Scientist: The target is a response regulatory domain-containing protein from the Parcubacteria group, possibly just one domain of it: MRSKKILTVDDDPFYGNLYRDILEAHGYRTKQAFNASDGLRLAGEFRPDLIILDVMMPEREGLLDGYGLLEELRNERKFRSLPVVMVTALNEDGDRQRAFDLGATDYLPKQDLSPDGLIHLIEAYLKR

The starting binder is a nanobody, numbered sequentially along its chain: EVQLVESGGGLVQAGGSLRLSCVASGIILRNQPIAWYRQPPGNERDWVATIWGDYTIYADSVKGRFTVSRDNAKNTLYLQMNSLEPEDTATYYCWDGMSRIWGQGTLVTVSS

Predicted starting complex, target first:
């Protein structure tokens, strides 16, 4: 059976590397994007089965933040049903509602995310 | 306000051991990913180890020699360093990935 592919999009290499190490230890193939523009490009090139997307990515050289990437993904037919799990340091009701309004599959504050919780959530969405 | 304070550094002979501590305030160390980094003299900071929940990850250069642990009651992260080599000489920092806060560092010098 082909290994499932997960794209992580987070501007912080600490989280990107942490997710990669844990996910690959559990049999997933991964790619990391460190900004929203590369995230969109890799979504097309890598064709992941699930995206883990950080909301709080500063708009430095790109035109997109995490919400912008989500919106662009949902505007493309080939990504309409792709699971996109938003993970963020933000924990405001407005931020959560905005993520779901834009088409997020799930929304998790980083402070509430454990390694087992991350793996369990990914397994649930990918077993569908 | 998040603060991280490292301690336990010092001079040790090659083959020796040291235990570093990182006391956190302003955050509760529970399921936060917390890491140790080190900066050898004149070089960039290198990742050493991370603890996240019960999950621990080590750089290849320290596997089997270093152990990271956490005491939640004391809000303290530990790095047990065994079989120290001169190449382990560095200023050691703890890092909280959530707040992106560095500690002040503690110097470890390993003499041959």
């Amino acid at each position: 059976m082909r290994s499932k592919k997960i794209l992580t999009v987070d501007d912080d290499p600490f989280y990107g590397n942490l997710y990669r190490d844990i996910l690959e230890a559990h049999g997933y193939r991964t790619k990391q994007a460190f900004n929203a523009s590369d995230g969109l490009r890799l979504a097309g090139e890598f064709r992941p089965d699930l995206i883990i997307l950080d909301v709080m990515m500063p708009e430095r050289e790109g035109l997109l933040d995490g919400y912008g990437l989500l919106e662009e993904l949902r505007n493309e037919r080939k990504f309409r049903s792709l699971p996109v799990v938003m993970v963020t340091a933000l924990n405001e009701d407005g931020d959560r509602q905005r993520a779901f309004d834009l088409g997020a599959t799930d929304y998790l504050p980083k402070q509430d995310l454990s390694p087992d919780g991350l793996i369990h959530l990914i397994e649930a969405y990918l077993k569908r | 306000e998040v603060q991280l304070v490292e301690s336990g550094g010092g001079l040790v002979q090659a083959g020796g051991s040291l235990r570093l501590s990182c006391v956190a305030s302003g955050i509760i160390l529970r399921n936060q990913p917390i890491a140790w980094y080190r900066q050898p003299p004149g070089n960039e900071r290198d990742w050493v180890a991370t603890i996240w929940g019960d999950y621990t990850i080590y750089a290849d250069s320290v596997k089997g020699r270093f152990t990271v642990s956490r005491d939640n009651a004391k809000n303290t992260l530990y790095l047990q360093m065994n079989s120290l080599e001169p190449e382990d000489t560095a200023t050691y920092y703890c890092w909280d990935g959530m707040s992106r806060i560095w500690g002040q560092g503690t110097l470890v010098t390993v003499s041959s």

How does it sit?

Colleague: Everything here, structures and outcomes alike, is a computed prediction with no experiment behind it. The binder covers a largely helical surface. Its Pro33, Ala35, Thr50 and Trp95 gather around target Phe14. In CDR2, Trp52 lies across target Leu18, Ile22 and Leu113 to Pro115, while Tyr55 meets Ile22 and Ile57 meets Asp21. In CDR3, Met98 lies near target Gln111, and Arg100 pairs with Asp12.

Scientist: Does phenylalanine in place of the binder's Met98 bring stronger predicted binding than the start?

Colleague: No, the two come out about equal. Methionine rests against target Ala89, Lys110 and Gln111, and its backbone hydrogen-bonds to Tyr15. The ring keeps Ala89 and Gln111 but loses the rest, apparently at little cost. The start remains the best design so far.

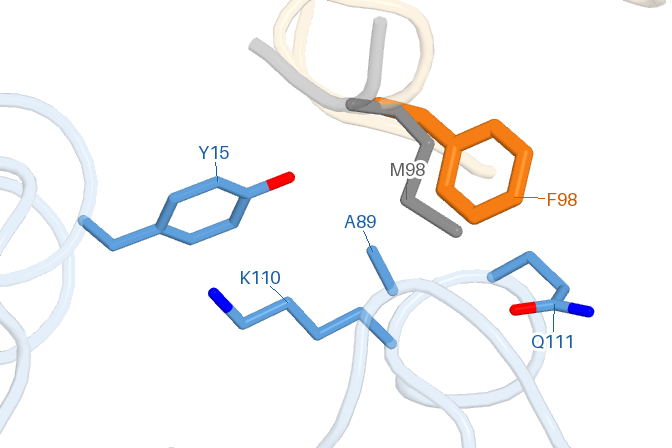
Phenylalanine in place of Met98 near target Tyr15, Ala89, Lys110 and Gln111, with the old side chain gray, the new one orange and target residues blue. Here and below, any dashes link polar atoms that lie close in one sampled model; the text counts only contacts that most of the models share.

Scientist: With valine in place of Ala35, in CDR1, does predicted binding go down?

Colleague: Yes, steeply. Alanine's methyl group touches target Phe14, and with valine no reliable complex emerges. There is probably too little room for a branched side chain.

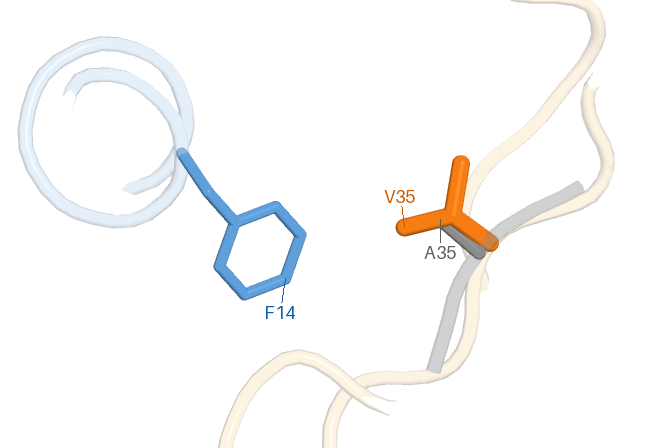
Valine in place of Ala35, beside target Phe14.

Scientist: Are valine in place of Gln32 and arginine in place of Tyr55 together expected to raise or lower affinity?

Colleague: They are expected to lower it greatly. Gln32, in CDR1, only grazes target Gln111, and valine finds no lasting partner. Arginine keeps target Ile22 and adds Pro115, but binder Met98 leaves Ala89 and binder Arg100 nears the like-charged Lys110. Either mutation could be responsible.

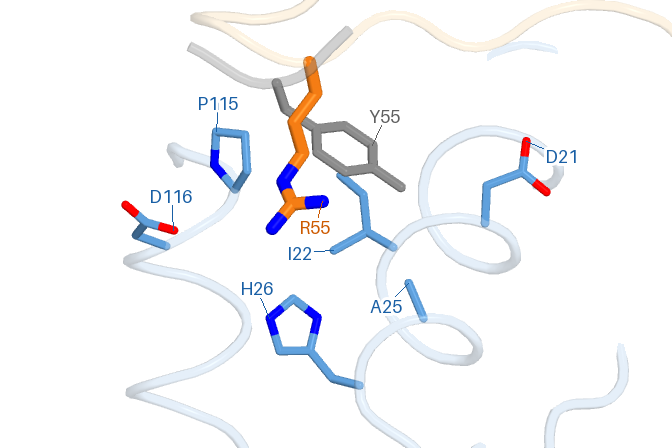
Arginine in place of Tyr55, with target Asp21, Ile22, His26 and Pro115.

Scientist: Up, down or flat: what is predicted for asparagine in place of Tyr55?

Colleague: Far down. Asparagine still reaches target Ile22 and adds Pro115, while binder Met98 again loses Ala89. Those contacts hardly explain the drop, though a small amide may cover this hydrophobic patch less well than a ring.

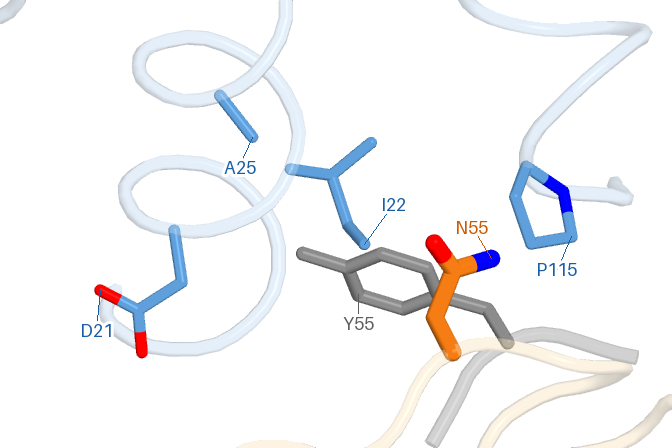
Asparagine in place of Tyr55, with target Asp21, Ile22, Ala25 and Pro115.

Scientist: Does tyrosine in place of Asn31, in CDR1, strengthen predicted binding?

Colleague: No, it roughly matches the start. Asparagine just brushes target Leu113. Tyrosine lies against Ser114, and binder Trp52 picks up Leu118, but the extra contact brings no clear advantage, so we keep asparagine.

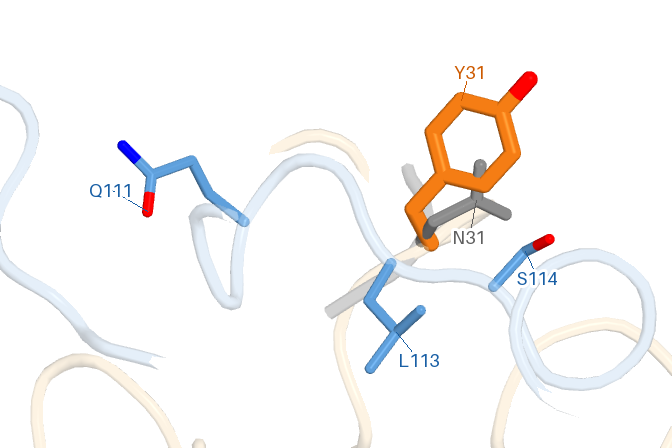
Tyrosine in place of Asn31, near target Gln111, Leu113 and Ser114.

Scientist: With threonine in place of Ile57 and glutamine in place of Met98, does predicted binding fall?

Colleague: No, it stays level. The shorter threonine nearly loses target Asp21. Glutamine keeps the backbone bond to Tyr15 and gives up Ala89 and Lys110, but hydrogen-bonds to Gln111. Both positions seem tolerant, unless the effects cancel. Neither mutation is kept.

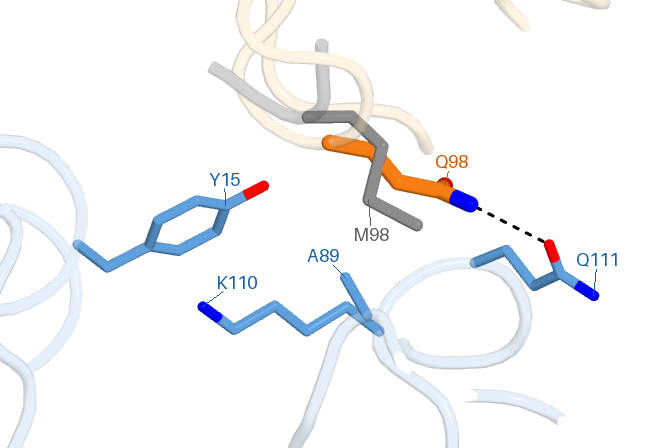
Glutamine in place of Met98, with target Tyr15, Ala89, Lys110 and Gln111.

Scientist: Is histidine in place of Tyr55 expected to enhance or reduce affinity?

Colleague: Neither, by the prediction, so tyrosine stays. Histidine holds target Ile22 and adds Pro115. Asparagine touches the same residues and fares much worse, which suggests that the flat aromatic ring matters.

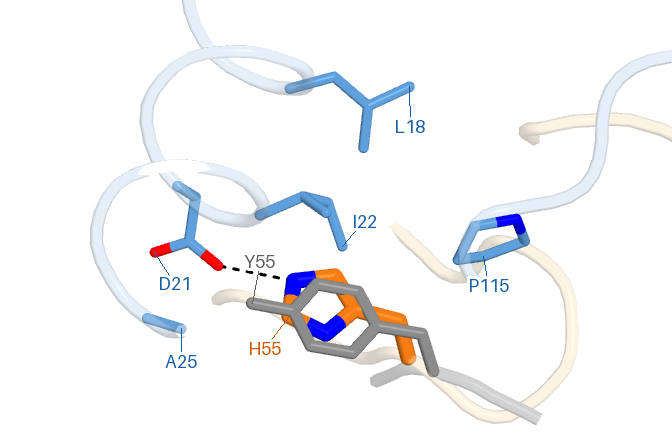
Histidine in place of Tyr55, with target Leu18, Asp21, Ile22 and Pro115.

Scientist: Which way does predicted binding move with leucine in place of Gly97 and isoleucine in place of Arg100, both in CDR3?

Colleague: Sharply down, with no dependable binding arrangement. Glycine skims target Asp12, Phe14 and Tyr15, where leucine may not fit, and isoleucine cannot replace arginine's salt bridge to Asp12. This candidate can't separate the two costs.

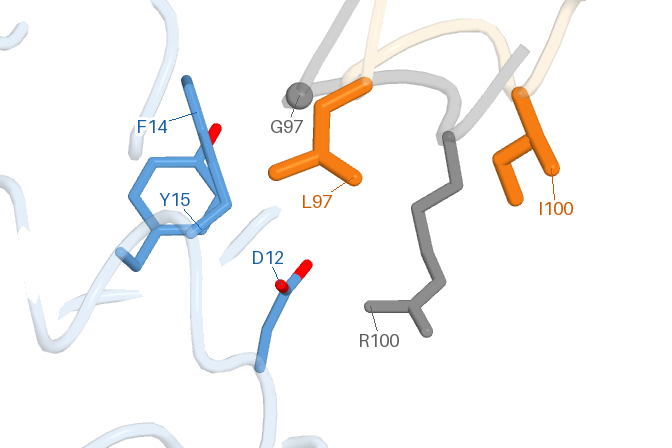
Leucine in place of Gly97 and isoleucine in place of Arg100, with target Asp12, Phe14 and Tyr15.

Scientist: Does glutamine in place of Thr50, in CDR2, give stronger modelled binding?

Colleague: No, it weakens. Both residues touch target Phe14, so the contacts don't show why. A longer polar side chain may be awkward beside that nonpolar ring.

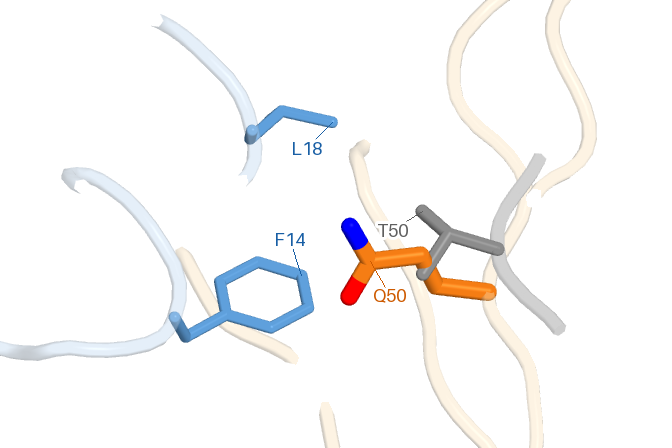
Glutamine in place of Thr50, near target Phe14 and Leu18.

Scientist: After putting glutamate in place of Pro33 and isoleucine in place of Thr50, is predicted binding lower?

Colleague: Yes, much lower, and the binder has no convincing placement. Proline nestles among target Phe14, Tyr15 and Leu18, a plausibly poor home for a charge. Isoleucine also adds bulk beside Phe14, so the blame is uncertain.

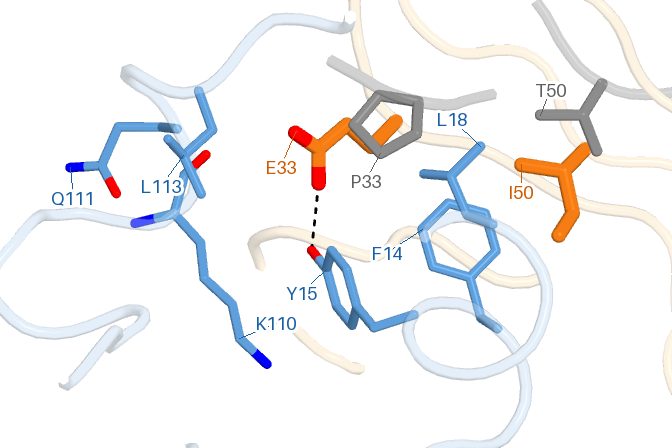
Glutamate in place of Pro33 and isoleucine in place of Thr50, with target Phe14, Tyr15 and Leu18.

Scientist: Should tyrosine in place of Pro33, with tryptophan in place of Arg100, raise or lower computed affinity?

Colleague: They are expected to lower it severely, leaving no trustworthy complex. Tyrosine may crowd proline's niche by target Phe14, Tyr15 and Leu18, and tryptophan has no charge to offer Asp12. Either might be enough.

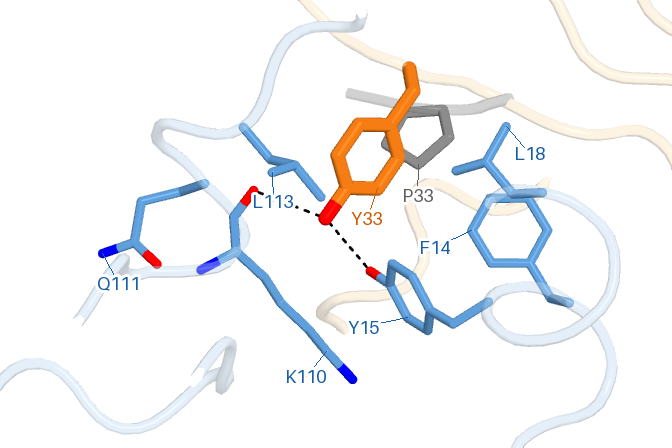
Tyrosine in place of Pro33, with target Phe14, Tyr15, Leu18 and Leu113.

Scientist: Up, down or flat for predicted binding with isoleucine in place of Trp52?

Colleague: A long way down, with no settled docking. Tryptophan spans target Leu18, Ile22, Leu113, Ser114 and Pro115, and hydrogen-bonds to the Leu113 backbone. Isoleucine is hydrophobic too, but lacks the broad ring and its hydrogen-bond donor, which probably explains the loss.

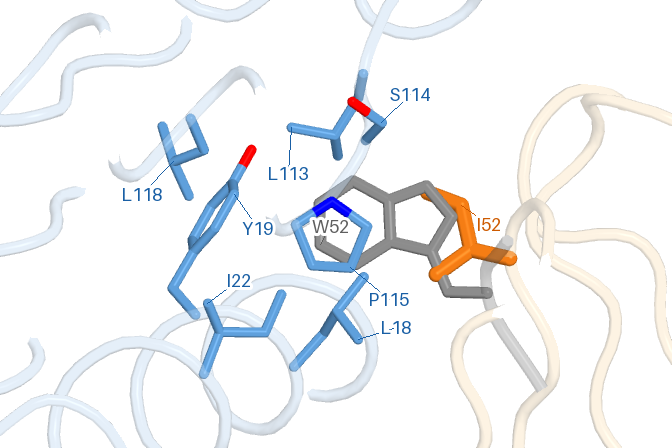
Isoleucine in place of Trp52, with target Leu18, Ile22, Leu113, Ser114 and Pro115.

Scientist: Do methionine in place of Pro33 and tyrosine in place of Gly97 improve predicted binding?

Colleague: No, it weakens greatly, and no credible complex forms. Both original residues are compact and lie near target Phe14 and Tyr15. Crowding is a reasonable guess, though I can't assign it to one mutation.

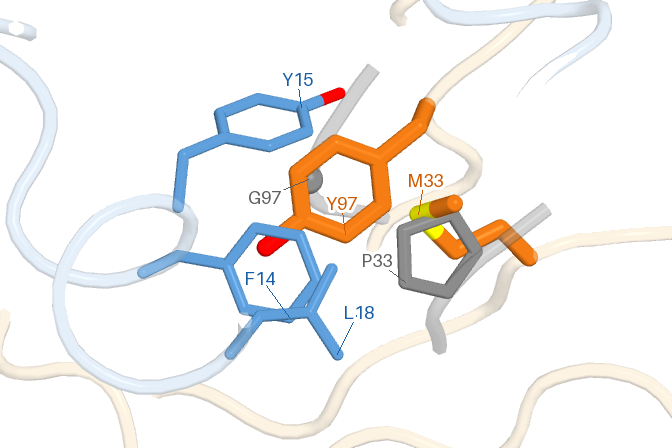
Methionine in place of Pro33 and tyrosine in place of Gly97, with target Phe14, Tyr15 and Leu18.

Scientist: With glutamate in place of Thr50, does modelled binding drop?

Colleague: Yes, it drops, despite added contacts. Glutamate keeps target Phe14 and reaches Leu18, binder Trp52 gains Leu118, and binder Tyr55 hydrogen-bonds to His26. As with glutamine, a long polar group may be costly in these nonpolar surroundings. The start is still the best design so far.

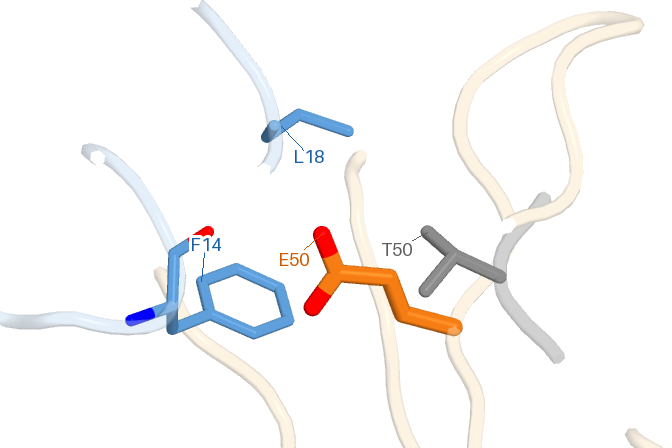
Glutamate in place of Thr50, near target Phe14 and Leu18.

Scientist: Is lysine in place of Ile57 expected to enhance or reduce affinity?

Colleague: It is expected to enhance it. Isoleucine merely leans on target Asp21, whereas lysine forms a salt bridge that seems to outweigh the like charge of nearby target Arg20. CDR1 engages too: binder Arg30 pairs with Asp112, and binder Asn31 touches Ser114 and makes a backbone-to-backbone hydrogen bond with Gln111. This becomes the best design so far, and Lys57 is carried forward.

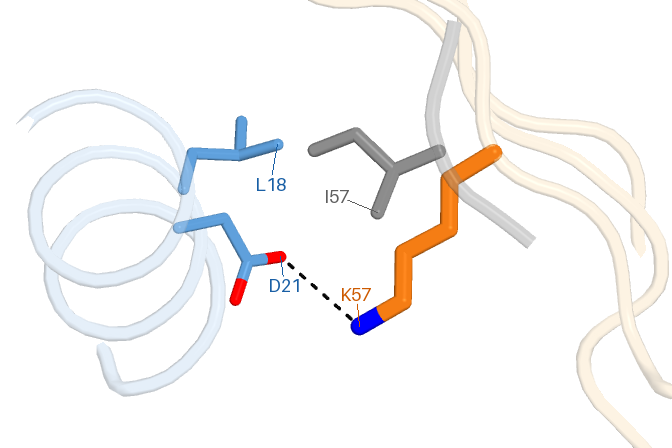
Lysine in place of Ile57, near target Leu18 and Asp21.

Scientist: On that background, is predicted binding up, down or flat with alanine in place of Asn31 and leucine in place of Pro33?

Colleague: Heavily down, with no reliable fit. Asn31 had met target Gln111 and Ser114, and Pro33 the Phe14, Tyr15 and Leu18 cluster. Alanine could in principle keep a backbone bond, so I suspect leucine's bulk, but Pro33 is never changed alone in these candidates.

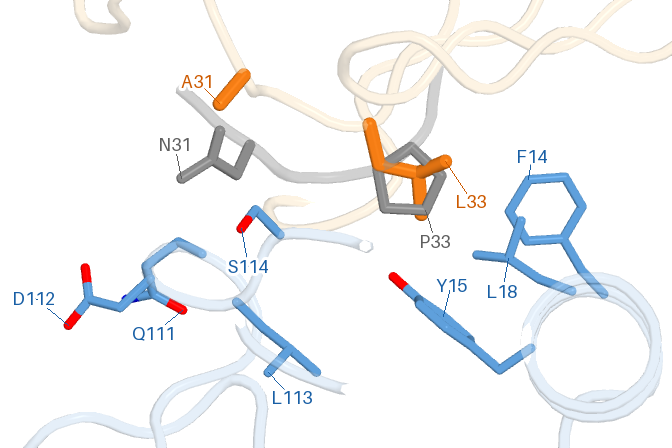
Leucine in place of Pro33 and alanine in place of Asn31, with target Phe14, Tyr15, Leu18, Gln111 and Ser114.

Scientist: Do lysine in place of Tyr55 and isoleucine in place of Trp95 give stronger predicted binding than the best design so far?

Colleague: No, it is far weaker, and the binder's position becomes uncertain. In the Lys57 design, Tyr55 covers target Leu18 and Ile22 and hydrogen-bonds to Asp21, while Trp95, in CDR3, rests on Phe14. Both aromatic surfaces vanish at once, and either loss could matter.

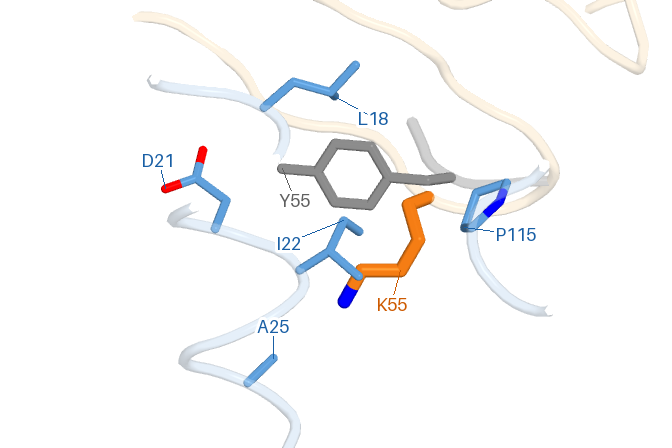
Lysine in place of Tyr55, with target Leu18, Asp21, Ile22 and Pro115.

Scientist: With methionine in place of Ile34 and phenylalanine in place of Met98, does predicted binding go down?

Colleague: No, it goes up. Ile34, in CDR1, has no persistent target contact, and methionine only brushes Phe14. Phenylalanine keeps target Ala89 and Gln111 and adds Lys110, which Met98 no longer reaches in the Lys57 design. Binder Asn31 and Gln32 gain hydrogen bonds to the backbones of Asp112 and Gln111, respectively. Phe98 alone made little difference to the start, but the background now differs, so neither mutation gets sole credit. Both join the best design so far.

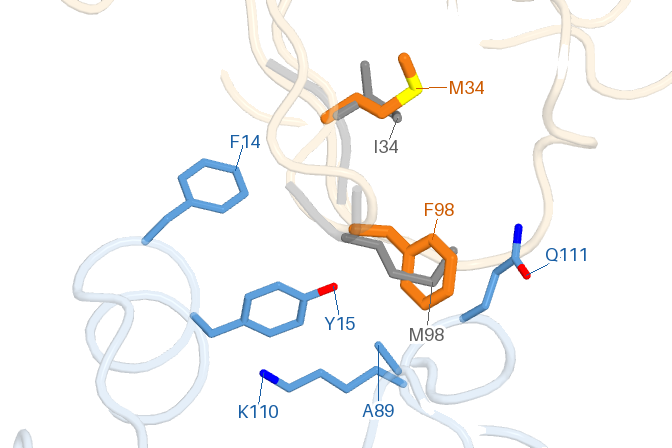
Phenylalanine in place of Met98 and methionine in place of Ile34, with target Phe14, Ala89, Lys110 and Gln111.

Scientist: Is histidine in place of Ser99, in CDR3, expected to raise or lower affinity?

Colleague: It is expected to do neither. Serine makes no consistent contact, and histidine only grazes target Gln111, probably too lightly to matter. Serine stays.

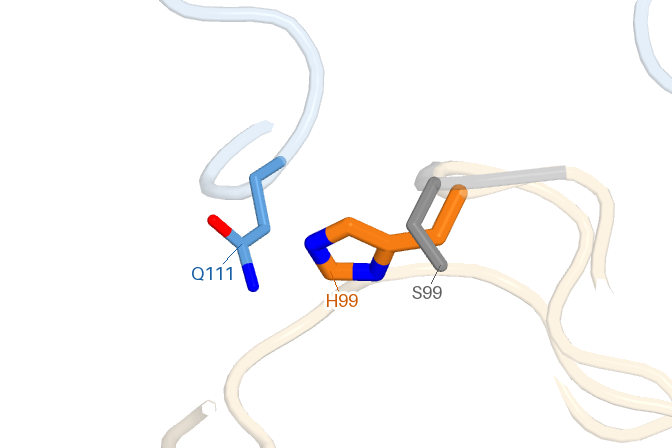
Histidine in place of Ser99, near target Gln111.

Scientist: Which design is best overall?

Colleague: The one carrying Met34, Lys57 and Phe98. It is predicted to bind far better than the start, although confidence in its interface is only moderate. Its sequence is: EVQLVESGGGLVQAGGSLRLSCVASGIILRNQPMAWYRQPPGNERDWVATIWGDYTKYADSVKGRFTVSRDNAKNTLYLQMNSLEPEDTATYYCWDGFSRIWGQGTLVTVSS

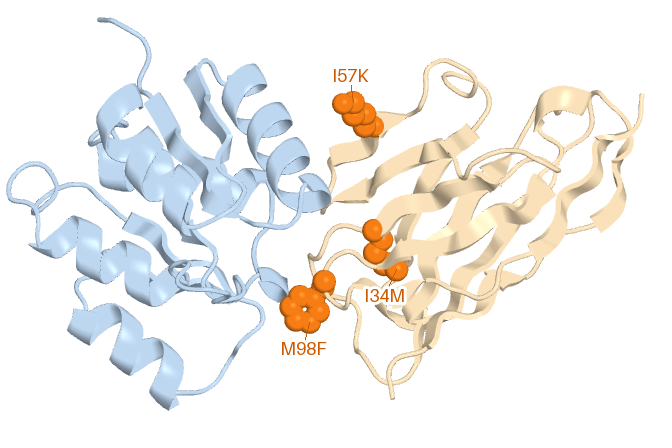
The whole final complex, with the target pale blue, the binder pale orange and side chains that differ from the start as orange spheres.

Scientist: So what does this target want from a binder?

Colleague: The predictions favor a snug fit around target Phe14, Tyr15 and Leu18, with small residues at binder positions 35 and 50. Pro33, Gly97 and Trp95 look worth keeping too, though the evidence comes only from paired mutations. They favor tryptophan at 52, reaching from target Leu18 to Pro115 and bonding to the Leu113 backbone, and an aromatic ring at 55 over Ile22.

Around that core, they favor positive charges facing the target's aspartates: Lys57 at Asp21 most clearly, with Arg30 at Asp112 and Arg100 at Asp11 and Asp12 also present in the final model. Binder residues 30 to 32 hydrogen-bond along target Gln111 and Asp112. Position 98 is more forgiving, with phenylalanine favored alongside Met34 and Lys57.

They argue against extra bulk beside Phe14, long polar side chains at 50, and giving up the rings at 52 or 55. Added contacts alone do not ensure better predicted binding.